The starting design was a 79-residue minibinder containing both helices and strands. Its target was a bacterial DUF3842 family protein, possibly a single domain of it. Modelling could not place the binder reliably on the target, so it began as the running best without a defined interface. All structures and binding effects described here were predicted by computer rather than measured in a laboratory.

Target sequence: METRKKQTICVVDGQGGGIGAVVIKKLKDRFGEDVEIIALGTNAIATAQMLKSRANKGASGTNAIIQTVKKADVIIGPVGIIIPHAMMGEVTGPMAEAISLSDARKVLLPLSQENIDIVGVAGLPLPMLVDELMASHLSFIETQ

Starting binder sequence: MSIRLKNPPTREEAIEAIRRGLAEHGVPASDAEIERLADDIVILLGEPGALPDDEYVFEIGDDDDALWAVAVRADEVDQ

## Variant 1: positions 44 and 69

Introducing p.Leu44Lys and p.Ala69Met into the binder gave looser predicted binding. The first change put a positive charge in place of a hydrophobic side chain in helix 2, and the second lengthened a side chain in strand 3. The binder's placement stayed uncertain, so no contact could explain the decline.

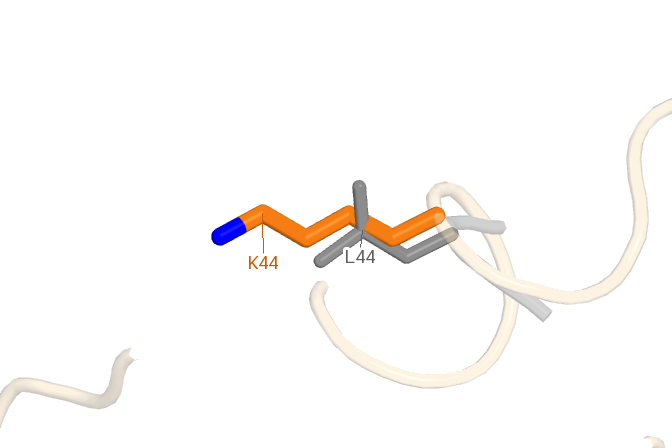
The binder's p.Leu44Lys change, with the earlier binder overlaid on the new pose, has no target residue near enough to draw (close-ups show old side chains in gray, new ones in orange and target residues in blue). The close-ups each come from a single predicted structure, whose polar contacts are dashed; only those that persist from model to model count as bonds in the text.

## Variant 2: positions 69 and 71

Together, p.Ala69Ile and p.Ala71Pro left a binder predicted to be weaker. Both lay in strand 3. Isoleucine generally suits strands, whereas proline lacks the backbone NH used in strand pairing. Proline was therefore a plausible culprit, although no dependable pose confirmed this.

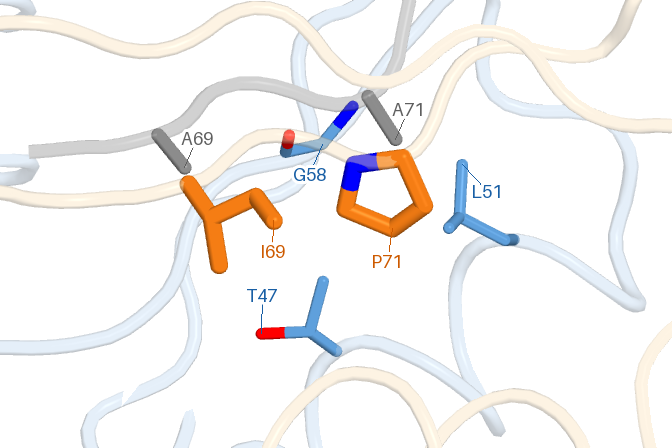
The binder's p.Ala71Pro and p.Ala69Ile changes are shown with target Thr47, Leu51 and Gly58.

## Variant 3: positions 40 and 64

The pair p.Asp40Leu and p.Asp64Lys rendered the binder less potent in the predictions. Helix 2 traded an acid for a hydrophobic group, and a loop had a charge reversed. With the interface still unresolved, neither change could be singled out.

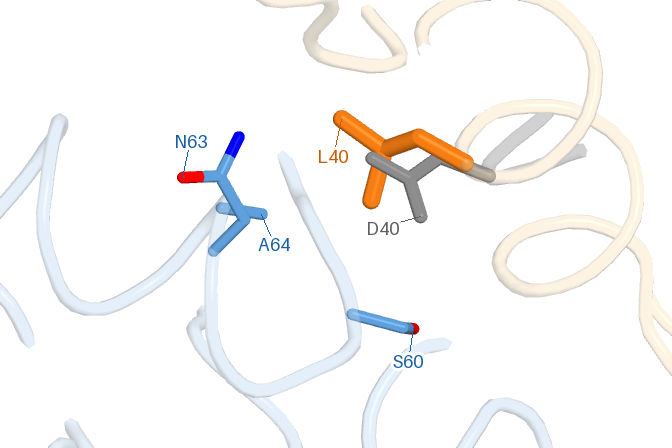
The binder's p.Asp40Leu change appears with target Ser60, Asn63 and Ala64, with the earlier binder overlaid on the new pose.

## Variant 4: position 70

One change was made, p.Val70Ser, and the computed outcome was a decline. Valine favors strands and offers a nonpolar surface, while serine is small and polar. Strand 3 may have needed one of valine's properties, though neither model supplied trustworthy contacts.

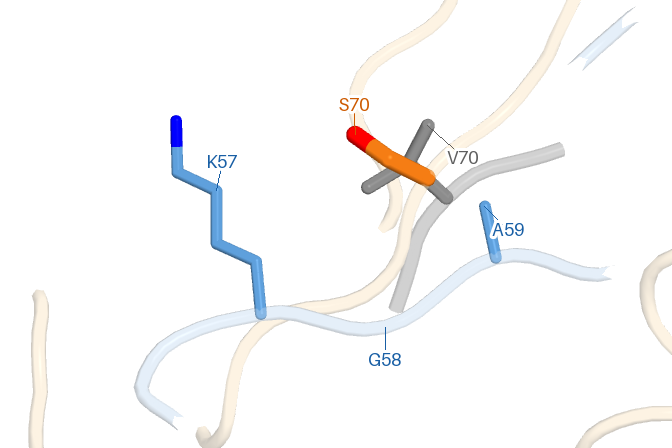
The binder's p.Val70Ser change is shown with target Lys57, Gly58 and Ala59.

## Variant 5: positions 64 and 71

In simulations of the complex, the variant with p.Asp64Ala and p.Ala71Gly was predicted to bind less favorably than the running best. The loop lost a charge, and strand 3 gained a flexible glycine that could have made it harder to hold in shape. The binding position remained undetermined.

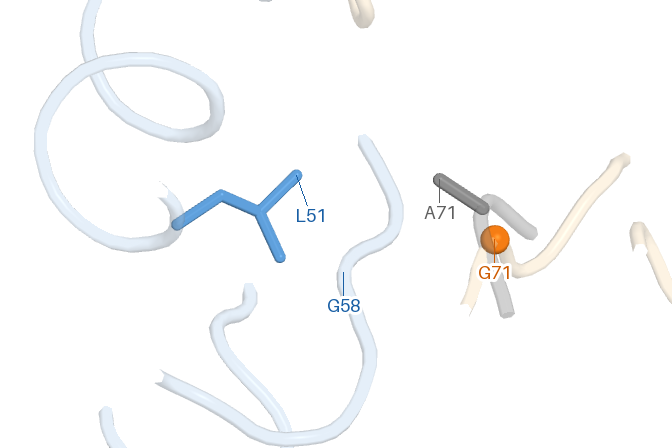
The binder's p.Ala71Gly change appears with target Leu51 and Gly58.

## Variant 6: positions 40, 56 and 71

With p.Asp40His, p.Tyr56Asp and p.Ala71Gly introduced, modelled binding was looser. Besides repeating the glycine, this variant removed an acid from helix 2 and replaced an aromatic ring in strand 2 with aspartate, a poor strand former. No reliable interface emerged to separate these effects.

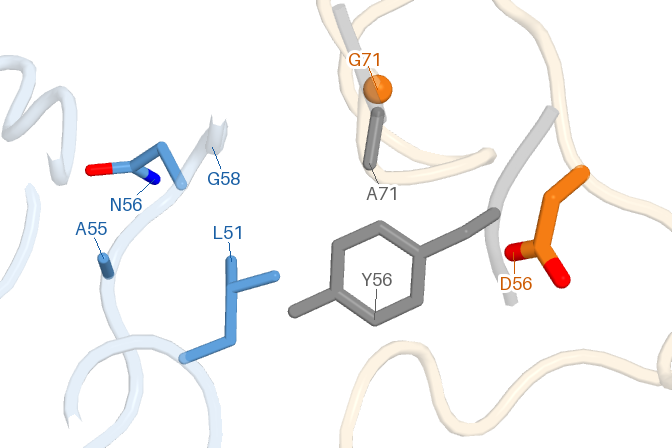
The binder's p.Ala71Gly and p.Tyr56Asp changes are shown with target Leu51, Ala55, Asn56 and Gly58.

## Variant 7: position 71

On its own, p.Ala71Asn left the binder weaker in the predictions. Like proline and glycine, asparagine tends to be a poor fit for a regular strand. The pose was again uncertain, but the pattern suggested that backbone shape mattered here.

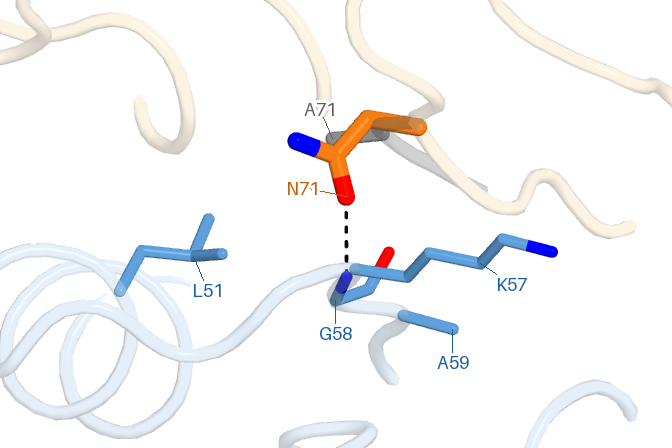
The binder's p.Ala71Asn change appears with target Leu51, Lys57, Gly58 and Ala59.

## Variant 8: position 40

The change p.Asp40Met rendered the binder less potent in the models. Leucine and histidine had also appeared here in poorer variants, but this time the replacement was isolated. Aspartate's charge or short length may have been useful, though no contacts established why.

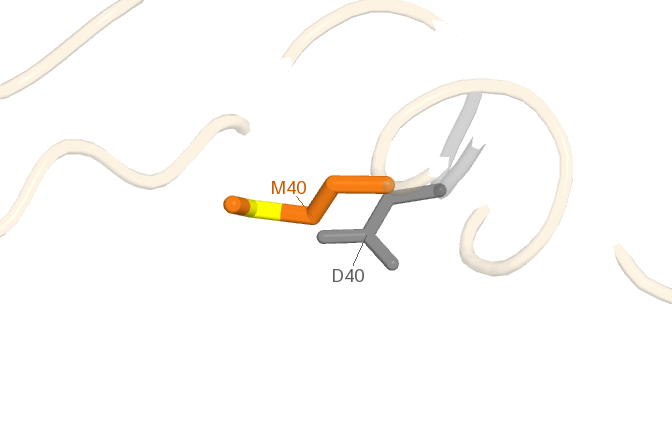
The binder's p.Asp40Met change, with the earlier binder overlaid on the new pose, has no target residue within drawing range.

## Variant 9: positions 43, 50 and 64

Three changes were made, p.Ile43Leu, p.Ala50Val and p.Asp64Thr, and predicted binding declined. They moved a side-chain branch in helix 2 and put beta-branched residues, which restrict the backbone, into two loops. The unsettled pose left the cause open.

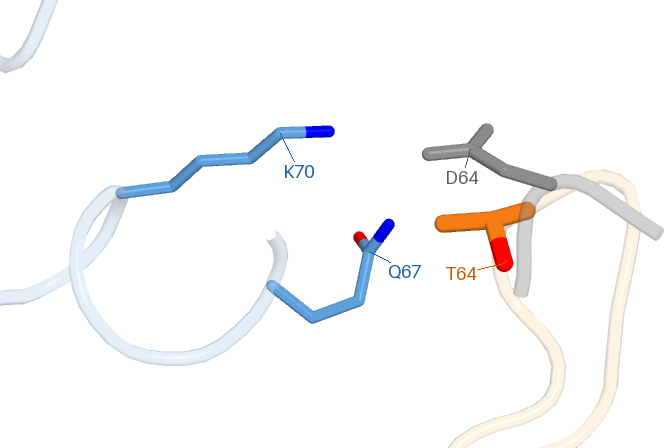
The binder's p.Asp64Thr change is shown with target Gln67 and Lys70.

## Variant 10: positions 50, 67 and 73

In simulations, the variant carrying p.Ala50Gln, p.Leu67Glu and p.Arg73Ala had less favorable predicted binding than the running best. One loop gained a polar group, strand 3 exchanged a hydrophobic residue for an acid, and another loop lost a positive charge. The binder became more negative, but no credible pose linked that to the result.

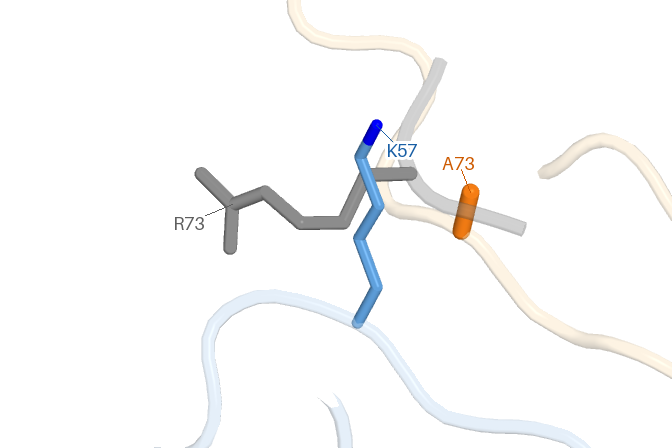
The binder's p.Arg73Ala change appears with target Lys57, with the earlier binder overlaid on the new pose.

## Variant 11: positions 63, 67 and 70

Introducing p.Asp63Val, p.Leu67Phe and p.Val70Ala gave looser computed binding. Strand 2 lost an acid, while strand 3 grew at one position and shrank at another. The result echoed the earlier shortening of Val70, but the accompanying changes and uncertain placement prevented a firm attribution.

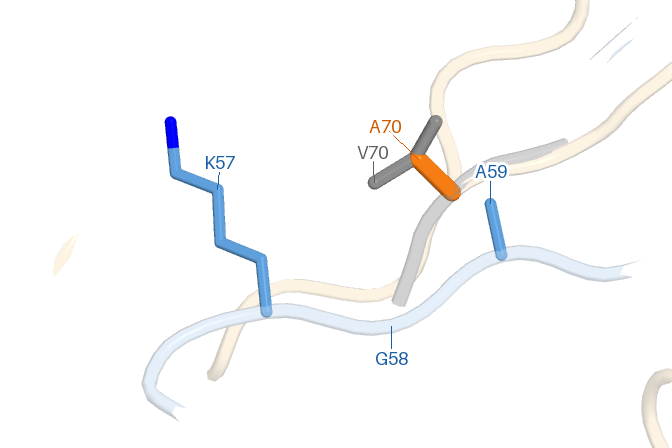
The binder's p.Val70Ala change is shown with target Lys57, Gly58 and Ala59.

## Variant 12: positions 50 and 63

The combination of p.Ala50Thr and p.Asp63Phe left a binder expected to be weaker. It added a hydroxyl to a loop and an aromatic ring to strand 2. Nonpolar bulk generally helps when it finds a matching surface, and the models established none.

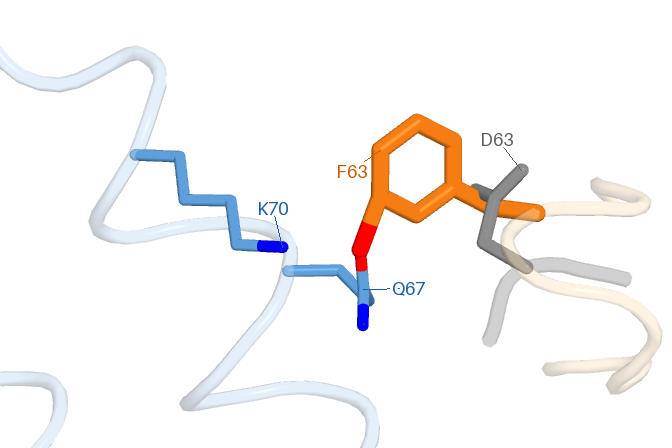
The binder's p.Asp63Phe change appears with target Gln67 and Lys70.

## Variant 13: positions 63, 66 and 70

Together, p.Asp63Ser, p.Ala66Tyr and p.Val70Ile rendered the binder neither clearly more nor less potent in the predictions. Strand 2 lost a charge and strand 3 gained a ring. Unlike serine or alanine, isoleucine preserved the branched, hydrophobic character of position 70, which may explain its apparent tolerance. The pose remained unresolved, and the starting design stayed the running best.

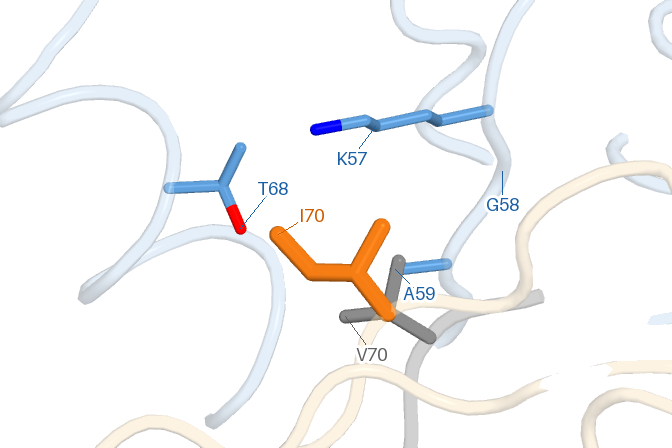
The binder's p.Val70Ile change is shown with target Lys57, Gly58, Ala59 and Thr68.

## Variant 14: position 73

A single change was made, p.Arg73Ile, and modelled binding declined. Arginine offers reach, flexibility and charge, whereas isoleucine is shorter and entirely nonpolar. This loop position seemed to prefer arginine, but without a dependable pose the reason was unclear.

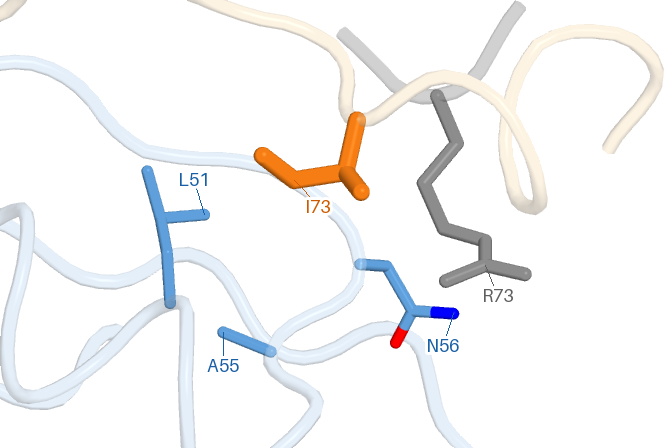
The binder's p.Arg73Ile change appears with target Leu51, Ala55 and Asn56.

## Variant 15: positions 51, 63 and 73

In simulations, the variant with p.Leu51Phe, p.Asp63Tyr and p.Arg73His was predicted to bind less favorably than the running best. Rings entered two loops and strand 2 without producing a defined interface. The decline was consistent with a preference for Arg73, though it did not isolate that position.

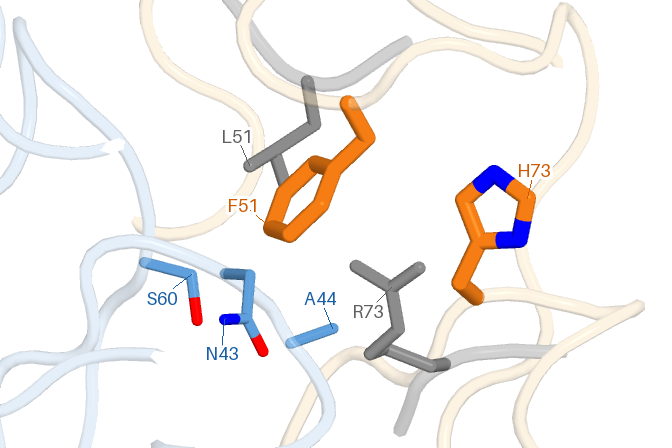
The binder's p.Arg73His and p.Leu51Phe changes are shown with target Asn43, Ala44 and Ser60, with the earlier binder overlaid on the new pose.

## Variant 16: positions 36 and 69

Introducing p.Arg36Glu and p.Ala69Ser gave tighter predicted binding, and this variant became the running best. The binder now settled into a definable position. Its Ser69, in strand 3, only grazed target Ala59 and Ala64, while its Glu36, in helix 2, had no consistent partner on the target.

Such light contact did not explain the gain. The charge reversal or the added hydroxyl may have acted indirectly, and both were carried forward.

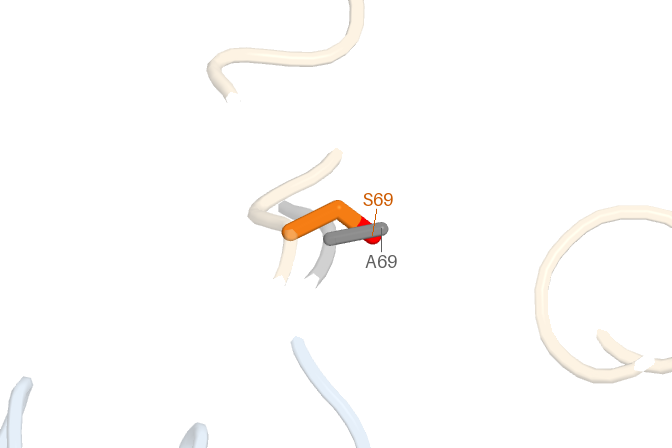
The binder's p.Ala69Ser change has no target residue close enough to be drawn.

## Variant 17: positions 27, 44 and 75

The changes p.Val27Ile, p.Leu44Val and p.Asp75Glu left the binder far weaker in the predictions, and its placement became uncertain again. In the running best, loop residues Val27 and Asp75 had made no lasting contact with the target, whereas Leu44 had rested against the target's helical Thr47, Ala48 and Leu51.

Valine is shorter than leucine and less suited to a helix, so it may have failed to cover that largely nonpolar patch. This reading also fitted the earlier decline with lysine, although neither variant changed position 44 alone. All three changes were dropped.

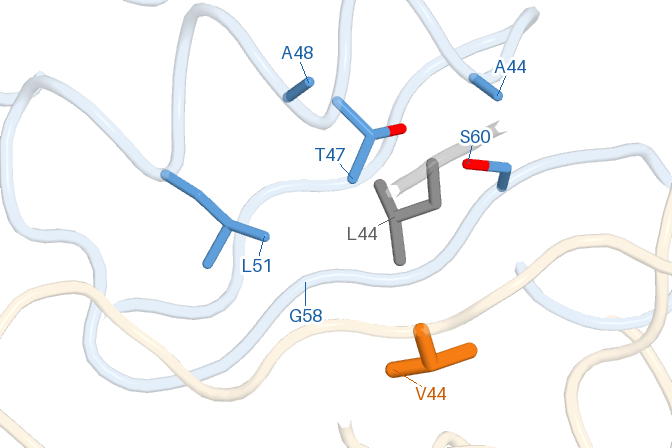
The binder's p.Leu44Val change, with the variant overlaid on the earlier pose, is shown with target Ala44, Thr47, Ala48, Leu51, Gly58 and Ser60.

## Variant 18: positions 27, 62 and 69

Together, p.Val27Ile, p.Asp62His and p.Ser69Leu rendered the binder far more potent in the models, making a new running best. Positions 27 and 62, in a loop and strand 2, had no persistent target contact before or after. Where Ser69 had grazed target Ala59 and Ala64, Leu69 brushed the strand residues Gly58, Ala59 and Ser60.

Elsewhere, binder Asp40 came to rest against target Ala44. Binder Asp63 lost its contact with target Gln67, Asp64 lost its hydrogen bond to that residue, and Val70 moved off target Ala59. The binder had apparently reseated itself, but no single change could take the credit. The presence of Ile27 here made it a less likely cause of the previous decline.

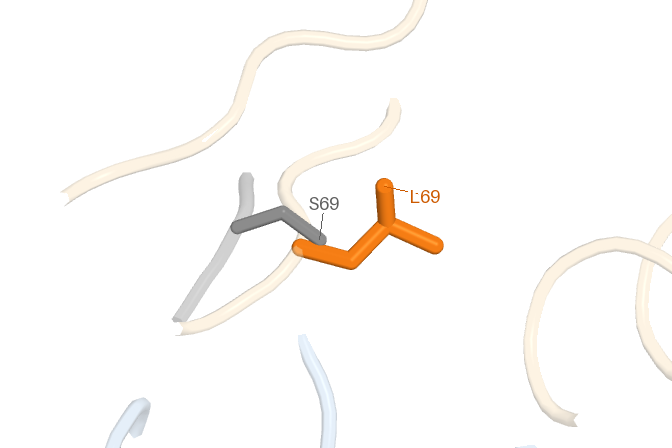
The binder's p.Ser69Leu change has no target residue near enough to be shown.

## Variant 19: position 45

One change was made, p.Leu45Ala, and the predicted outcome was a large improvement, so it was kept. Neither side chain at this helix 2 position consistently touched the target. Yet binder Ala50 now met target Ala48, Arg73 lay against target Arg54, and Glu76 formed a salt bridge with target Lys28. Glu76 also lost a hydrogen bond to target Asn56, although one involving backbone was present in the new model.

Alanine suits a helix while taking up little room. Removing leucine's bulk may have let the binder's loops settle more closely against the target.

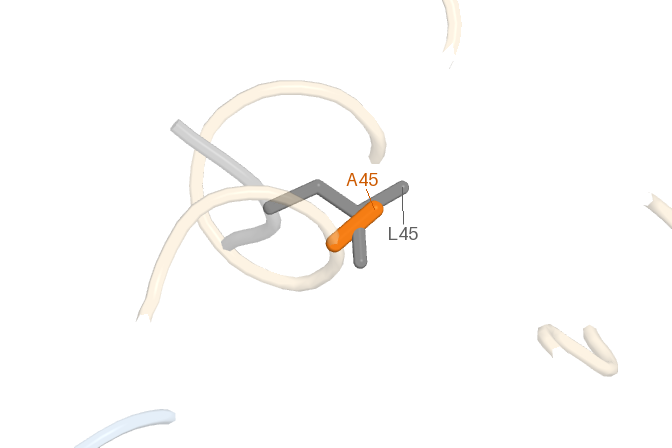
The binder's p.Leu45Ala change has no target residue within drawing range.

## What the target favored

Variant 19 was the best overall, with a confidently modelled interface and far better predicted binding than the start. It carried p.Val27Ile, p.Arg36Glu, p.Leu45Ala, p.Asp62His and p.Ala69Leu.

Final binder sequence: MSIRLKNPPTREEAIEAIRRGLAEHGIPASDAEIEELADDIVILAGEPGALPDDEYVFEIGHDDDALWLVAVRADEVDQ

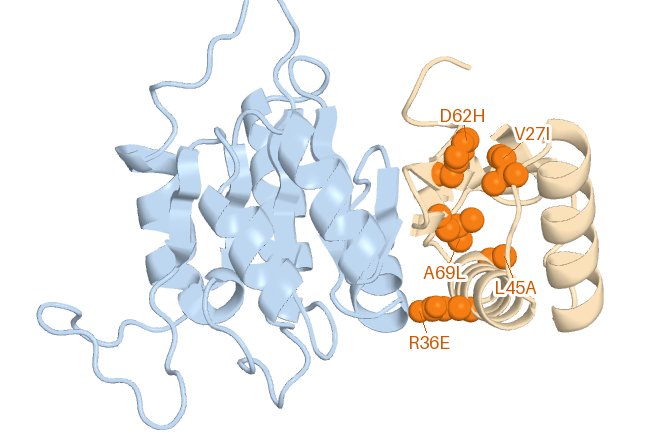
The final complex shows the target in pale blue and the binder in pale orange, with side chains that differ from the start as orange spheres.

The predictions favored nonpolar side chains against the target's helical patch. Binder Ile43 covered target Ala44 and Ile45, Leu44 covered Thr47 and Ala48, and the small Ala50 also met Ala48. At the margins, binder Asp40 touched target Ala44, and Glu47 formed a salt bridge with target Lys52.

They also favored a regular strand 3. Binder Ala71 paired backbone to backbone with target Gly58, offering a likely reason why poor strand formers fared badly there. The branched, hydrophobic Val70 lay against target Lys57, and the broad ring of Trp68 against Asn63, Ala64 and Gln67. Binder Leu67 made a backbone hydrogen bond to target Asn63.

Near the binder's C-terminus, the models favored acids facing the target's basic residues: Asp75 paired with Arg54, and Glu76 with Lys28 and Arg54. Binder Arg73 leaned on target Leu51 and Arg54 and bonded backbone to backbone with Asn56. Like charges remained close in two places, binder Arg73 near target Arg54 and binder Glu76 near target Glu33, but every variant replacing Arg73 was predicted to do worse.

The predictions argued against strand-disrupting residues at binder position 71, smaller side chains at 70, and replacing Asp40 or Arg73. More tentatively, they disfavored a shorter or charged residue at 44. They preferred alanine to leucine at 45, where a side chain outside the interface appeared to influence how well the contacting residues fitted.